# Side-chain replacements in a nanobody against a cytidyltransferase-like protein

The nanobody covers a surface where helices, strands and loops meet on its target, a cytidyltransferase-like domain-containing protein from Chloroflexota. All structures and binding changes described here are computational predictions, not observations.

Target sequence: MYGDLDCIDDLFNEIIDYVVINTDGEVVSSKKIVDKPKAFLSGYFNPLHSGHQILASVAGNELGTQVYFELAISSIGKSELTRDELFKRVLQFNGIAPVVLTNADMFYKKAILFNGVTFVVGWDTAVRIIDPLYYGGEIKEMYSKLRGIMGANCRFLVAGRLDKDRFYTLDNINIPKEFEDMFISVPEDKFRIDLSSTDLRKK

Starting nanobody: QVQLQESGGGLVQAGGSLRLSCKASGIVDRIAVITWYRQAPGKERELVALILRRGSTYTVDSVKGRFTISRDNVQNTVYLEMNNLKPEDTAVYYCNAKVIGDPEQYWGQGTQVTVSS

Computed backbone of the complex, before any changes:
């Protein structure tokens, strides 16, 4: 273990909250970051797909800011990533886009770390965010966590999903009225066009 | 556009040492990462070590303490110092580069390392 990558050990030991690895290979601890990320696309990226990259680009244009990919080093129901596995995933982003490594495996935990950010999510993820099932079946817990996210001044930018002949958007999700302003739709004409081009080239 | 040329492989007895070189040419000032991989016969290619543009390095656990990655920015060459070599280190070693703003990866042709018992 050499050089700037000592902060990766600090992340695993919970001494720091997150690490940014920029496109050019610069590694920055959460304690030294000056320009905090303002938009994230969270995922496992095993592997990173062209759909992820297209969504990050479209979202970045819509938001007027760099979208960072975000990897949590642990997940509920999964073992913590080994350092070898983490670097296999990180290598996918070098030269392509910046990535943020966190210990935050839930959106409300990410919101605590990153006040005022926009989370870029797919349609299926947005459905889960407002489904009490993913909060132990407790609607009070869901509302508590969503209020925490809203109180941290965070938002969700929701990408649509094409399923056969129908395009599902934010309008197809029953967002509780209290949280309607926290969810923003990617315009269909911007994202649908990009997906169609990619789908024609995809195997 | 980047071209990579590996060298320094060969036959060595267990416990011996080798230094592999990965010389980069072309648009080298935008390389984000140089990575060494290896592939033994019948096995998948695996990560060995990497060096980021700003000089930070990582070496996988299986070779930690035996292998060291370094860079000479004047020669545009990345080195893999391999010490205390074991028969299980026998493989073709490849270097790989990723370039800022370029979705393509760049591979060398590989150099054979054979460690006899």
């Amino acid at each position: 273990m050499y050089g700037d990558l000592d902060c990766i050990d600090d992340l695993f030991n919970e001494i720091i909250d997150y690490v940014v690895i920029n496109t050019d290979g610069e590694v920055v601890s959460s304690k030294k970051i000056v320009d905090k990320p303002k938009a994230f696309l969270s995922g496992y990226f095993n592997p990173l797909h062209s759909g992820h990259q297209i969504l990050a680009s479209v979202a970045g244009n819509e938001l007027g800011t760099q979208v960072y990919f975000e990897l949590a080093i642990s997940s509920i129901g999964k073992s913590e990533l080994t350092r070898d596995e983490l670097f296999k995933r990180v290598l996918q982003f070098n030269g392509i886009a910046p990535v943020v490594l966190t210990n935050a495996d839930m959106f409300y935990k990410k919101a605590i770390l990153f006040n005022g950010v926009t989370f870029v999510v797919g349609w299926d993820t947005a459905v889960r965010i407002i489904d009490p099932l993913y909060y132990g079946g407790e609607i009070k817990e869901m509302y508590s966590k969503l209020r925490g996210i809203m109180g941290a001044n965070c938002r969700f930018l929701v990408a649509g999903r094409l399923d056969k002949d129908r395009f599902y958007t934010l309008d197809n999700i029953n967002i509780p009225k209290e949280f309607e302003d926290m969810f923003i739709s990617v315009p269909e004409d911007k994202f649908r066009i990009d997906l169609s081009s990619t789908d024609l080239r995809k195997k | 556009q980047v071209q990579l040329q590996e060298s320094g492989g060969g036959l060595v007895q267990a416990g011996g040492s080798l230094r592999l070189s990965c010389k980069a040419s072309g648009i080298v000032d935008r390389i984000a990462v140089i990575t060494w991989y290896r592939q033994a016969p019948g096995k998948e290619r695996e990560l060995v070590a990497l060096i980021l543009r700003r000089g930070s390095t990582y070496t996988v656990d299986s070779v930690k303490g035996r292998f060291t990655i370094s860079r000479d920015n004047v020669q545009n060459t990345v080195y893999l110092e391999m010490n205390n070599l074991k028969p299980e280190d026998t493989a073709v070693y490849y270097c790989n580069a990723k370039v800022i703003g370029d979705p393509e990866q760049y591979w060398g042709q590989g150099t054979q390392v054979t460690v006899s018992s």

Numbering is sequential along each chain, without an antibody scheme. One side of the target site is a helical stretch carrying R83, D84, F87 and L91, followed by a loop containing N94 and G95. The other is a loop and strand running from D24 to V27, with L5 nearby. Each design is compared with the parent sequence, the best one so far, and every replacement is in the nanobody.

## 1. Y58N

Y58N, in CDR2, is predicted to weaken binding greatly. The tyrosine rests against the target's R83, D84 and F87 and hydrogen-bonds to D84, including its backbone. With asparagine, the complex cannot be placed reliably. A short amide probably lacks both the ring's surface and the hydroxyl's reach.

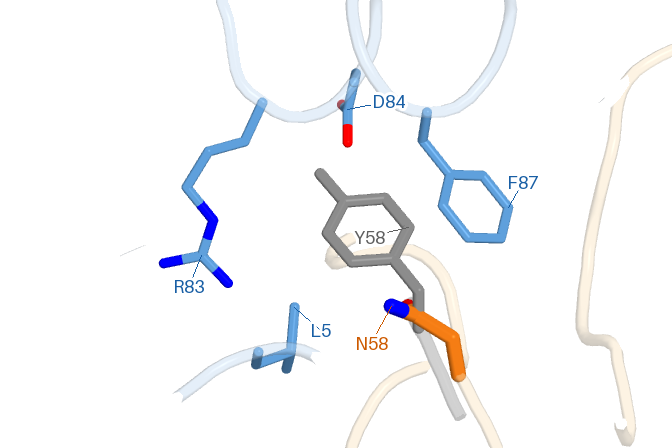
Y58N near L5, R83, D84 and F87, with the old side chain gray, the new one orange and target residues blue. These views use one predicted model apiece and draw its polar contacts as dashes; the text counts only contacts that most of the models share.

## 2. R54N

The predicted effect of R54N, also in CDR2, is strongly negative. Arginine forms a salt bridge with the target's D24 and lies against E26, whereas the variant has no dependable binding geometry. Asparagine may be too small to cover this acidic stretch, and it offers no charge in compensation.

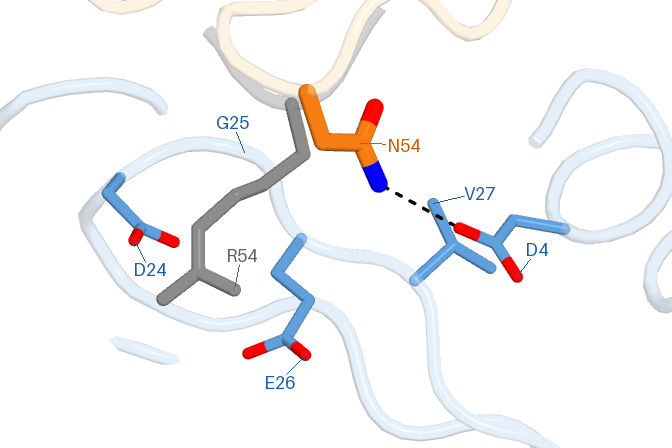
R54N beside target residues D24, G25, E26 and V27.

## 3. A32H and I100T

Together, A32H in CDR1 and I100T in CDR3 are predicted to diminish binding sharply. In the parent, A32 touches the target's N94 and I100 touches D24; the variant's contacts are uncertain. Histidine could crowd a space that suits a methyl group, or threonine could supply too little nonpolar surface.

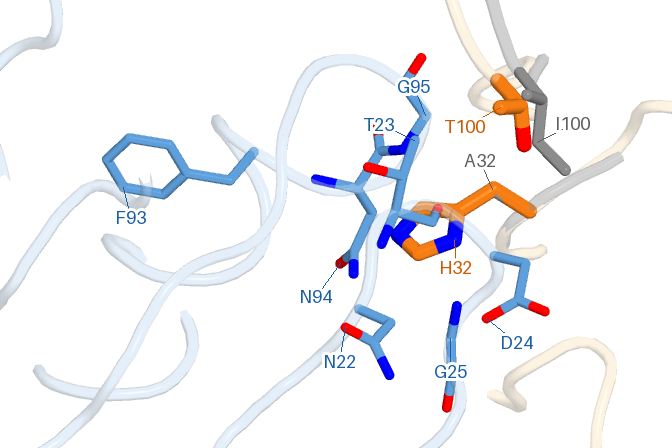
A32H and I100T, overlaid on the earlier pose, near target D24, N94 and G95.

## 4. R53K and I100H

With R53K in CDR2 and I100H in CDR3, the nanobody is predicted to bind far more weakly. Both original residues lie against the target's D24, and no reliable arrangement emerges without them. Lysine keeps the positive charge, so the loss may reflect shape at either position.

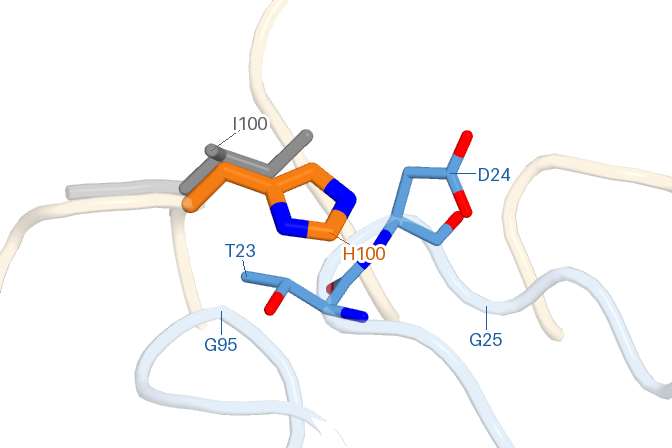
I100H, overlaid on the earlier pose, near target T23, D24, G25 and G95.

## 5. S56G

S56G, in CDR2, is predicted to strengthen binding. Serine hydrogen-bonds to the target's D4 and contacts L5, while glycine only grazes them and the nanobody's L52 now meets L5. Glycine's small size and flexible backbone may let the loop settle in a way that outweighs the lost hydrogen bond. This design becomes the parent sequence.

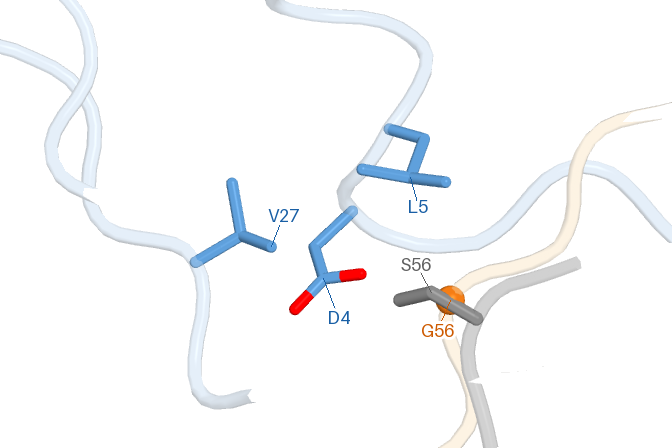
S56G beside target residues D4, L5 and V27.

## 6. G56H and P103W

Combining G56H in CDR2 with P103W in CDR3 has a large negative predicted effect. G56 makes only glancing contact with the target's D4 and L5, as P103 does with I96. The variant cannot be positioned with confidence. Either ring might be too bulky, or a loop might depend on its glycine or proline for shape.

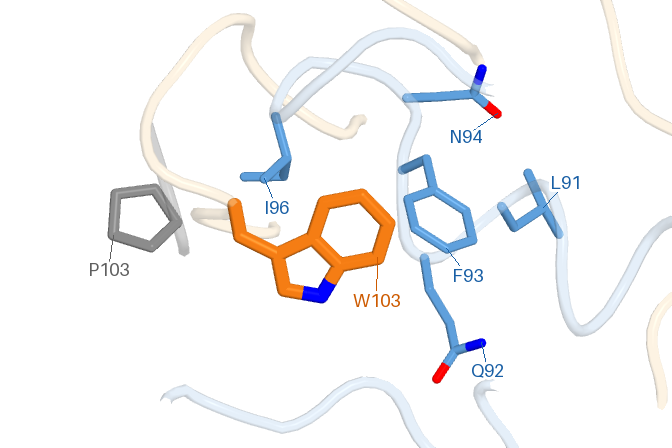
P103W, overlaid on the earlier pose, near target L91, Q92, N94 and I96.

## 7. G56S and Y58P

The CDR2 pair G56S and Y58P is predicted to weaken binding severely. No trustworthy complex results. Serine restores the starting residue near the target's D4 and L5, while proline removes the ring against R83, D84 and F87 and the hydrogen bonds to D84. Proline is the likelier cause, since the starting design accommodates serine.

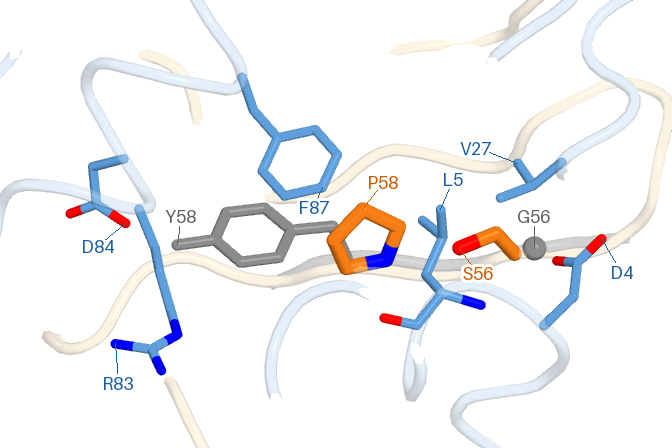
G56S and Y58P, overlaid on the earlier pose, near target D4, L5, R83, D84 and F87.

## 8. A32R and I100Q

A design carrying A32R in CDR1 and I100Q in CDR3 is predicted to bind much more weakly. The parent's contacts, A32 with the target's N94 and I100 with D24, give way to an unresolved interface. As in design 3, position 32 grows while position 100 becomes polar, so their effects remain entangled.

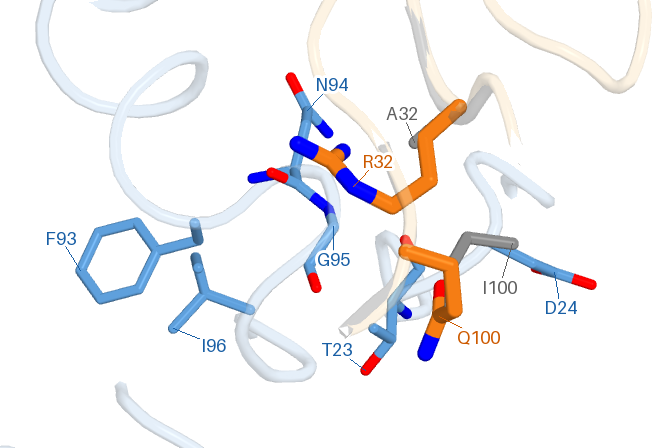
A32R and I100Q, overlaid on the earlier pose, near target D24, N94, G95 and I96.

## 9. D29N and L52F

D29N in CDR1 and L52F in CDR2 are together predicted to boost binding greatly. Neither residue at position 29 makes lasting contact with the target. At 52, leucine touches the target's L5 and G25, and phenylalanine adds V27, F87 and N94. The nanobody's R54 also gains a salt bridge with E26.

The ring plausibly fills a largely nonpolar space between strand and helix, although removing a negative charge opposite an acidic target could also contribute. Both replacements are carried forward.

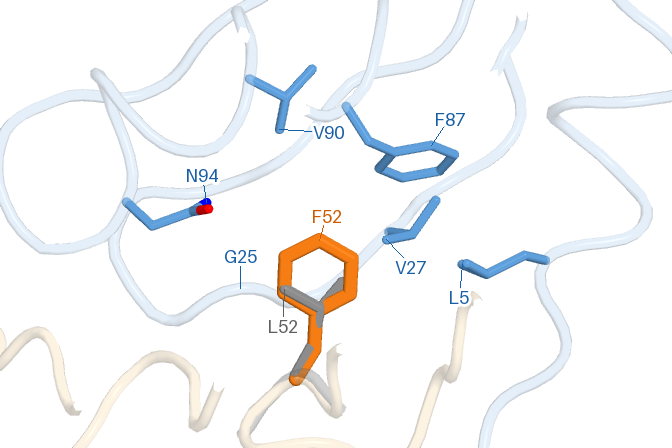
L52F among target residues L5, G25, V27, F87, V90 and N94.

## 10. L50K and G55Y

For L50K with G55Y, both in CDR2, the predicted effect is strongly negative. L50 sits against the target's F87 and L91, G55 has no persistent contact, and the variant's placement is unclear. Burying lysine's charge against those hydrophobic residues would be costly, but replacing glycine could also distort the loop.

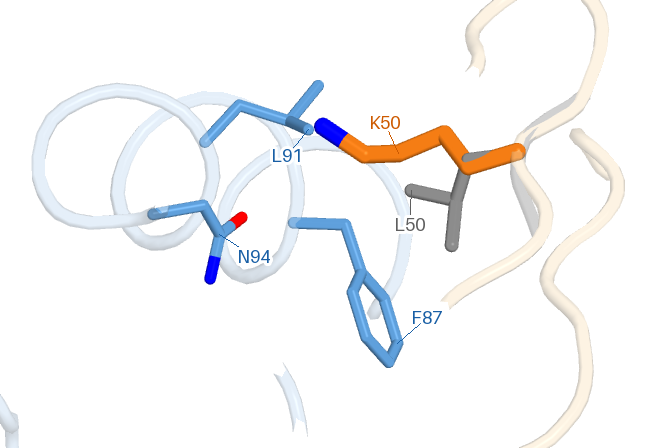
L50K, overlaid on the earlier pose, near target F87, L91 and N94.

## 11. F52Y and R54Y

With F52Y and R54Y in CDR2, the nanobody is predicted to bind more tightly. Y52 keeps the target's G25, V27 and N94, exchanges L5 and F87 for I21, and hydrogen-bonds to N94. Y54 gives up the salt bridge with E26 but lies along D24, G25 and E26, hydrogen-bonding to D24.

Positive charge is thus dispensable at 54. A side chain that both spans this stretch and donates a hydrogen bond may be what matters, which would fit the result with the shorter asparagine. Both tyrosines enter the parent sequence.

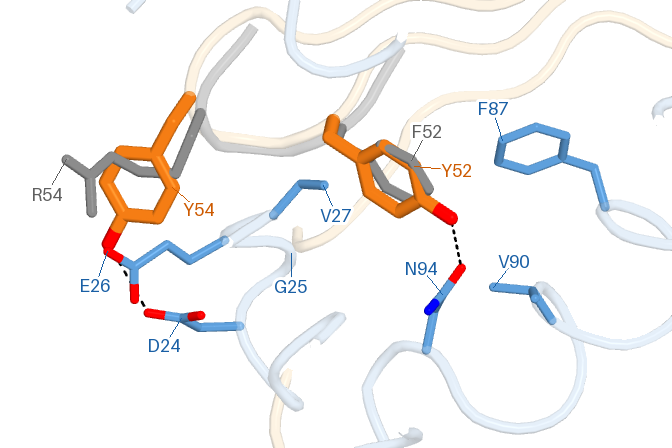
F52Y and R54Y near target D24, G25, E26, V27, F87 and N94.

## 12. Y52F and D102S

Y52F in CDR2 with D102S in CDR3 leaves predicted binding about the same. Phenylalanine loses contact with the target's N94, including the hydrogen bond, but regains L5 and F87. Serine, like aspartate, merely brushes G95 and I96, and the framework's D61 gains contact with the target's D84. These shifts appear to balance, and the parent is retained.

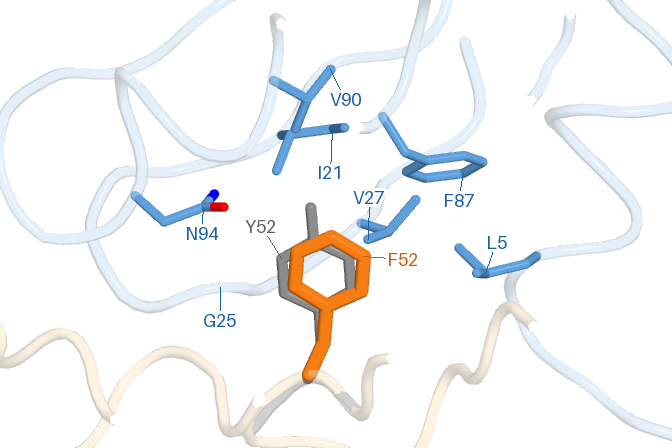
Y52F among target residues L5, I21, G25, V27, F87 and N94.

## 13. D102S and E104L

The CDR3 pair D102S and E104L has an essentially neutral predicted effect. Position 102 still only skims the target's G95 and I96, and neither glutamate nor leucine at 104 holds a contact. These acidic side chains seem too peripheral to matter.

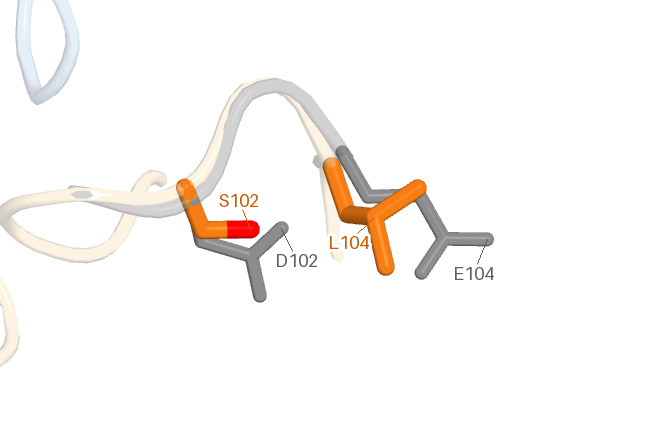
D102S and E104L, with no target residue close enough to draw.

## 14. D102S

Alone, D102S is predicted to leave binding practically unchanged. Its slight contact with the target's G95 and I96 persists. This suggests that it conceals no sizeable effect of its partners in the two preceding designs.

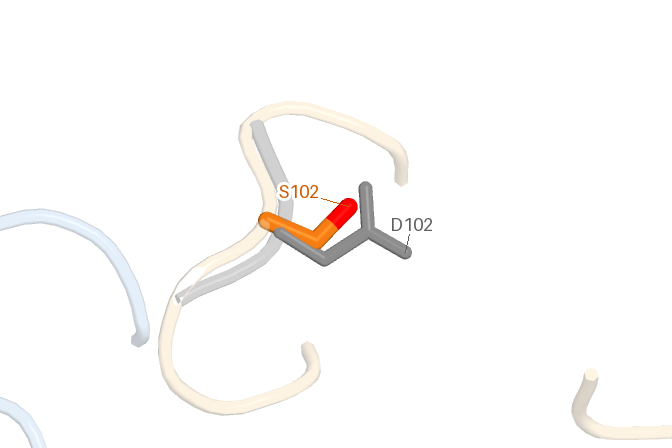
D102S, with no target residue near enough to be shown.

## 15. Y58P

Y58P by itself is predicted to diminish binding drastically. The tyrosine's hold on the target's R83, D84 and F87 is gone, and no convincing complex remains. Proline cannot reproduce the hydrogen bonds and may distort the CDR2 backbone. This replacement could alone account for design 7.

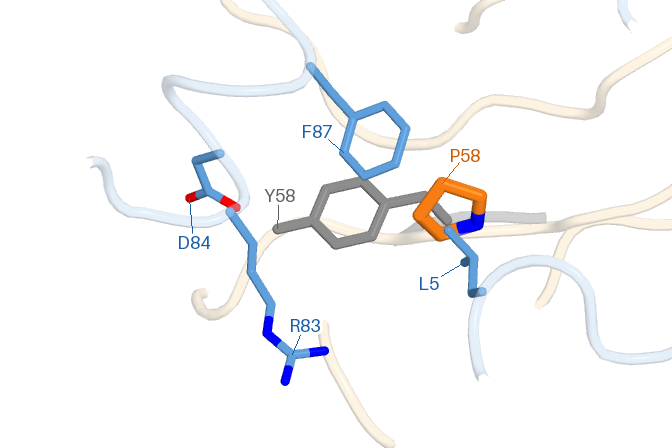
Y58P, overlaid on the earlier pose, near target L5, R83, D84 and F87.

## 16. Y52F

Y52F alone makes little difference to predicted binding, and the parent stays. The ring again trades the target's N94 for L5 and F87 while keeping I21, G25 and V27. Either aromatic residue therefore seems to serve, which points to R54Y as the main source of the gain in design 11.

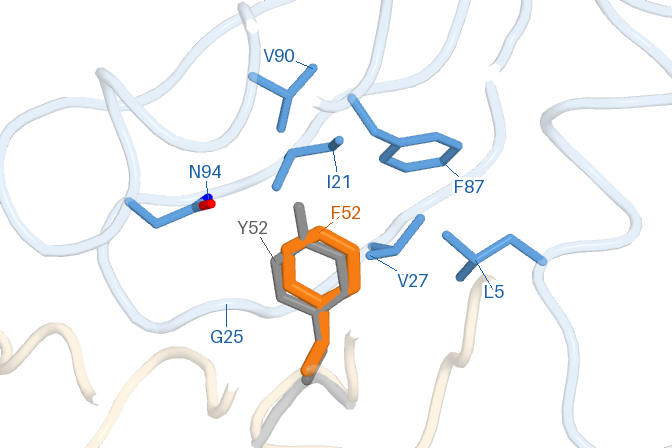
Y52F surrounded by target L5, I21, G25, V27, F87 and N94.

## 17. Y58R

Y58R is predicted to weaken binding greatly. Tyrosine's contacts with the target's R83, D84 and F87 are replaced by no well-defined interface. Arginine could in principle pair with D84, but it would approach the positive R83 and lacks a benzene ring to set against F87. Length and hydrogen-bonding ability appear insufficient here.

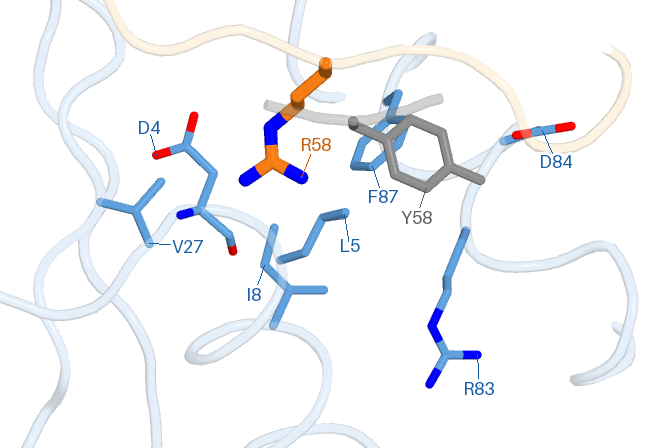
Y58R near target residues L5, R83, D84 and F87.

## 18. Y52K and Y58K

With Y52K and Y58K, the nanobody is predicted to bind far more weakly. Its position on the target becomes indeterminate. CDR2 loses one ring against the target's I21, G25, V27 and N94 and another against R83, D84 and F87. Flexible, charged lysine probably suits neither site, though the earlier results at 58 suggest that this position alone could explain the loss.

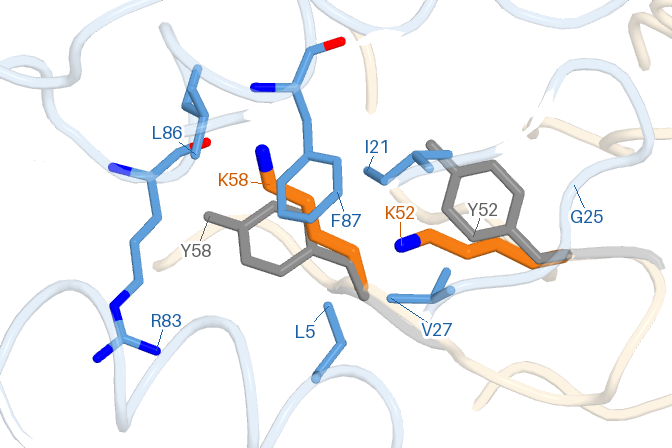
Y52K and Y58K, overlaid on the earlier pose, near target I21, V27, R83 and F87.

## What the target asks of a binder

Design 11 is the best overall, carrying D29N, L52Y, R54Y and S56G relative to the start. It is predicted to bind much more tightly than the starting nanobody, with a confidently modelled interface.

Final nanobody: QVQLQESGGGLVQAGGSLRLSCKASGIVNRIAVITWYRQAPGKERELVALIYRYGGTYTVDSVKGRFTISRDNVQNTVYLEMNNLKPEDTAVYYCNAKVIGDPEQYWGQGTQVTVSS

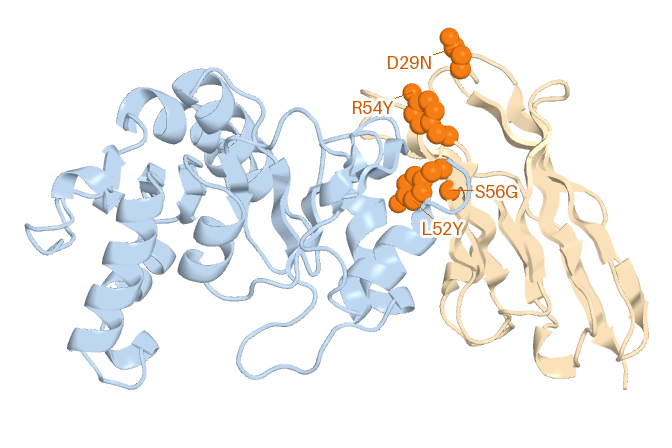
The final complex, with the target pale blue, the nanobody pale orange and the side chains that differ from the start as orange spheres.

The predictions favor an interface led by aromatic residues in CDR2. They favor tyrosine at 58 against the target's R83, D84 and F87, tyrosine or phenylalanine at 52 against G25 and V27, and tyrosine at 54 along D24 to E26. Glycine is preferred to serine at 56. The contribution of N29 is unresolved.

Around this core, the modelled nanobody covers the target's L91 with the nonpolar V33, L47 and L50, while its K98 and G101 hydrogen-bond to the target backbone at L91 and G95. Positions 102 and 104 tolerate the uncharged residues tried, without predicted benefit.

The predictions argue most clearly against asparagine, proline or arginine at 58 and asparagine at 54. With less certainty, because these replacements occur only in pairs, they also disfavor lysine at 50, 52, 53 or 58, bulky residues at 32, 55, 56 or 103, and polar residues at 100.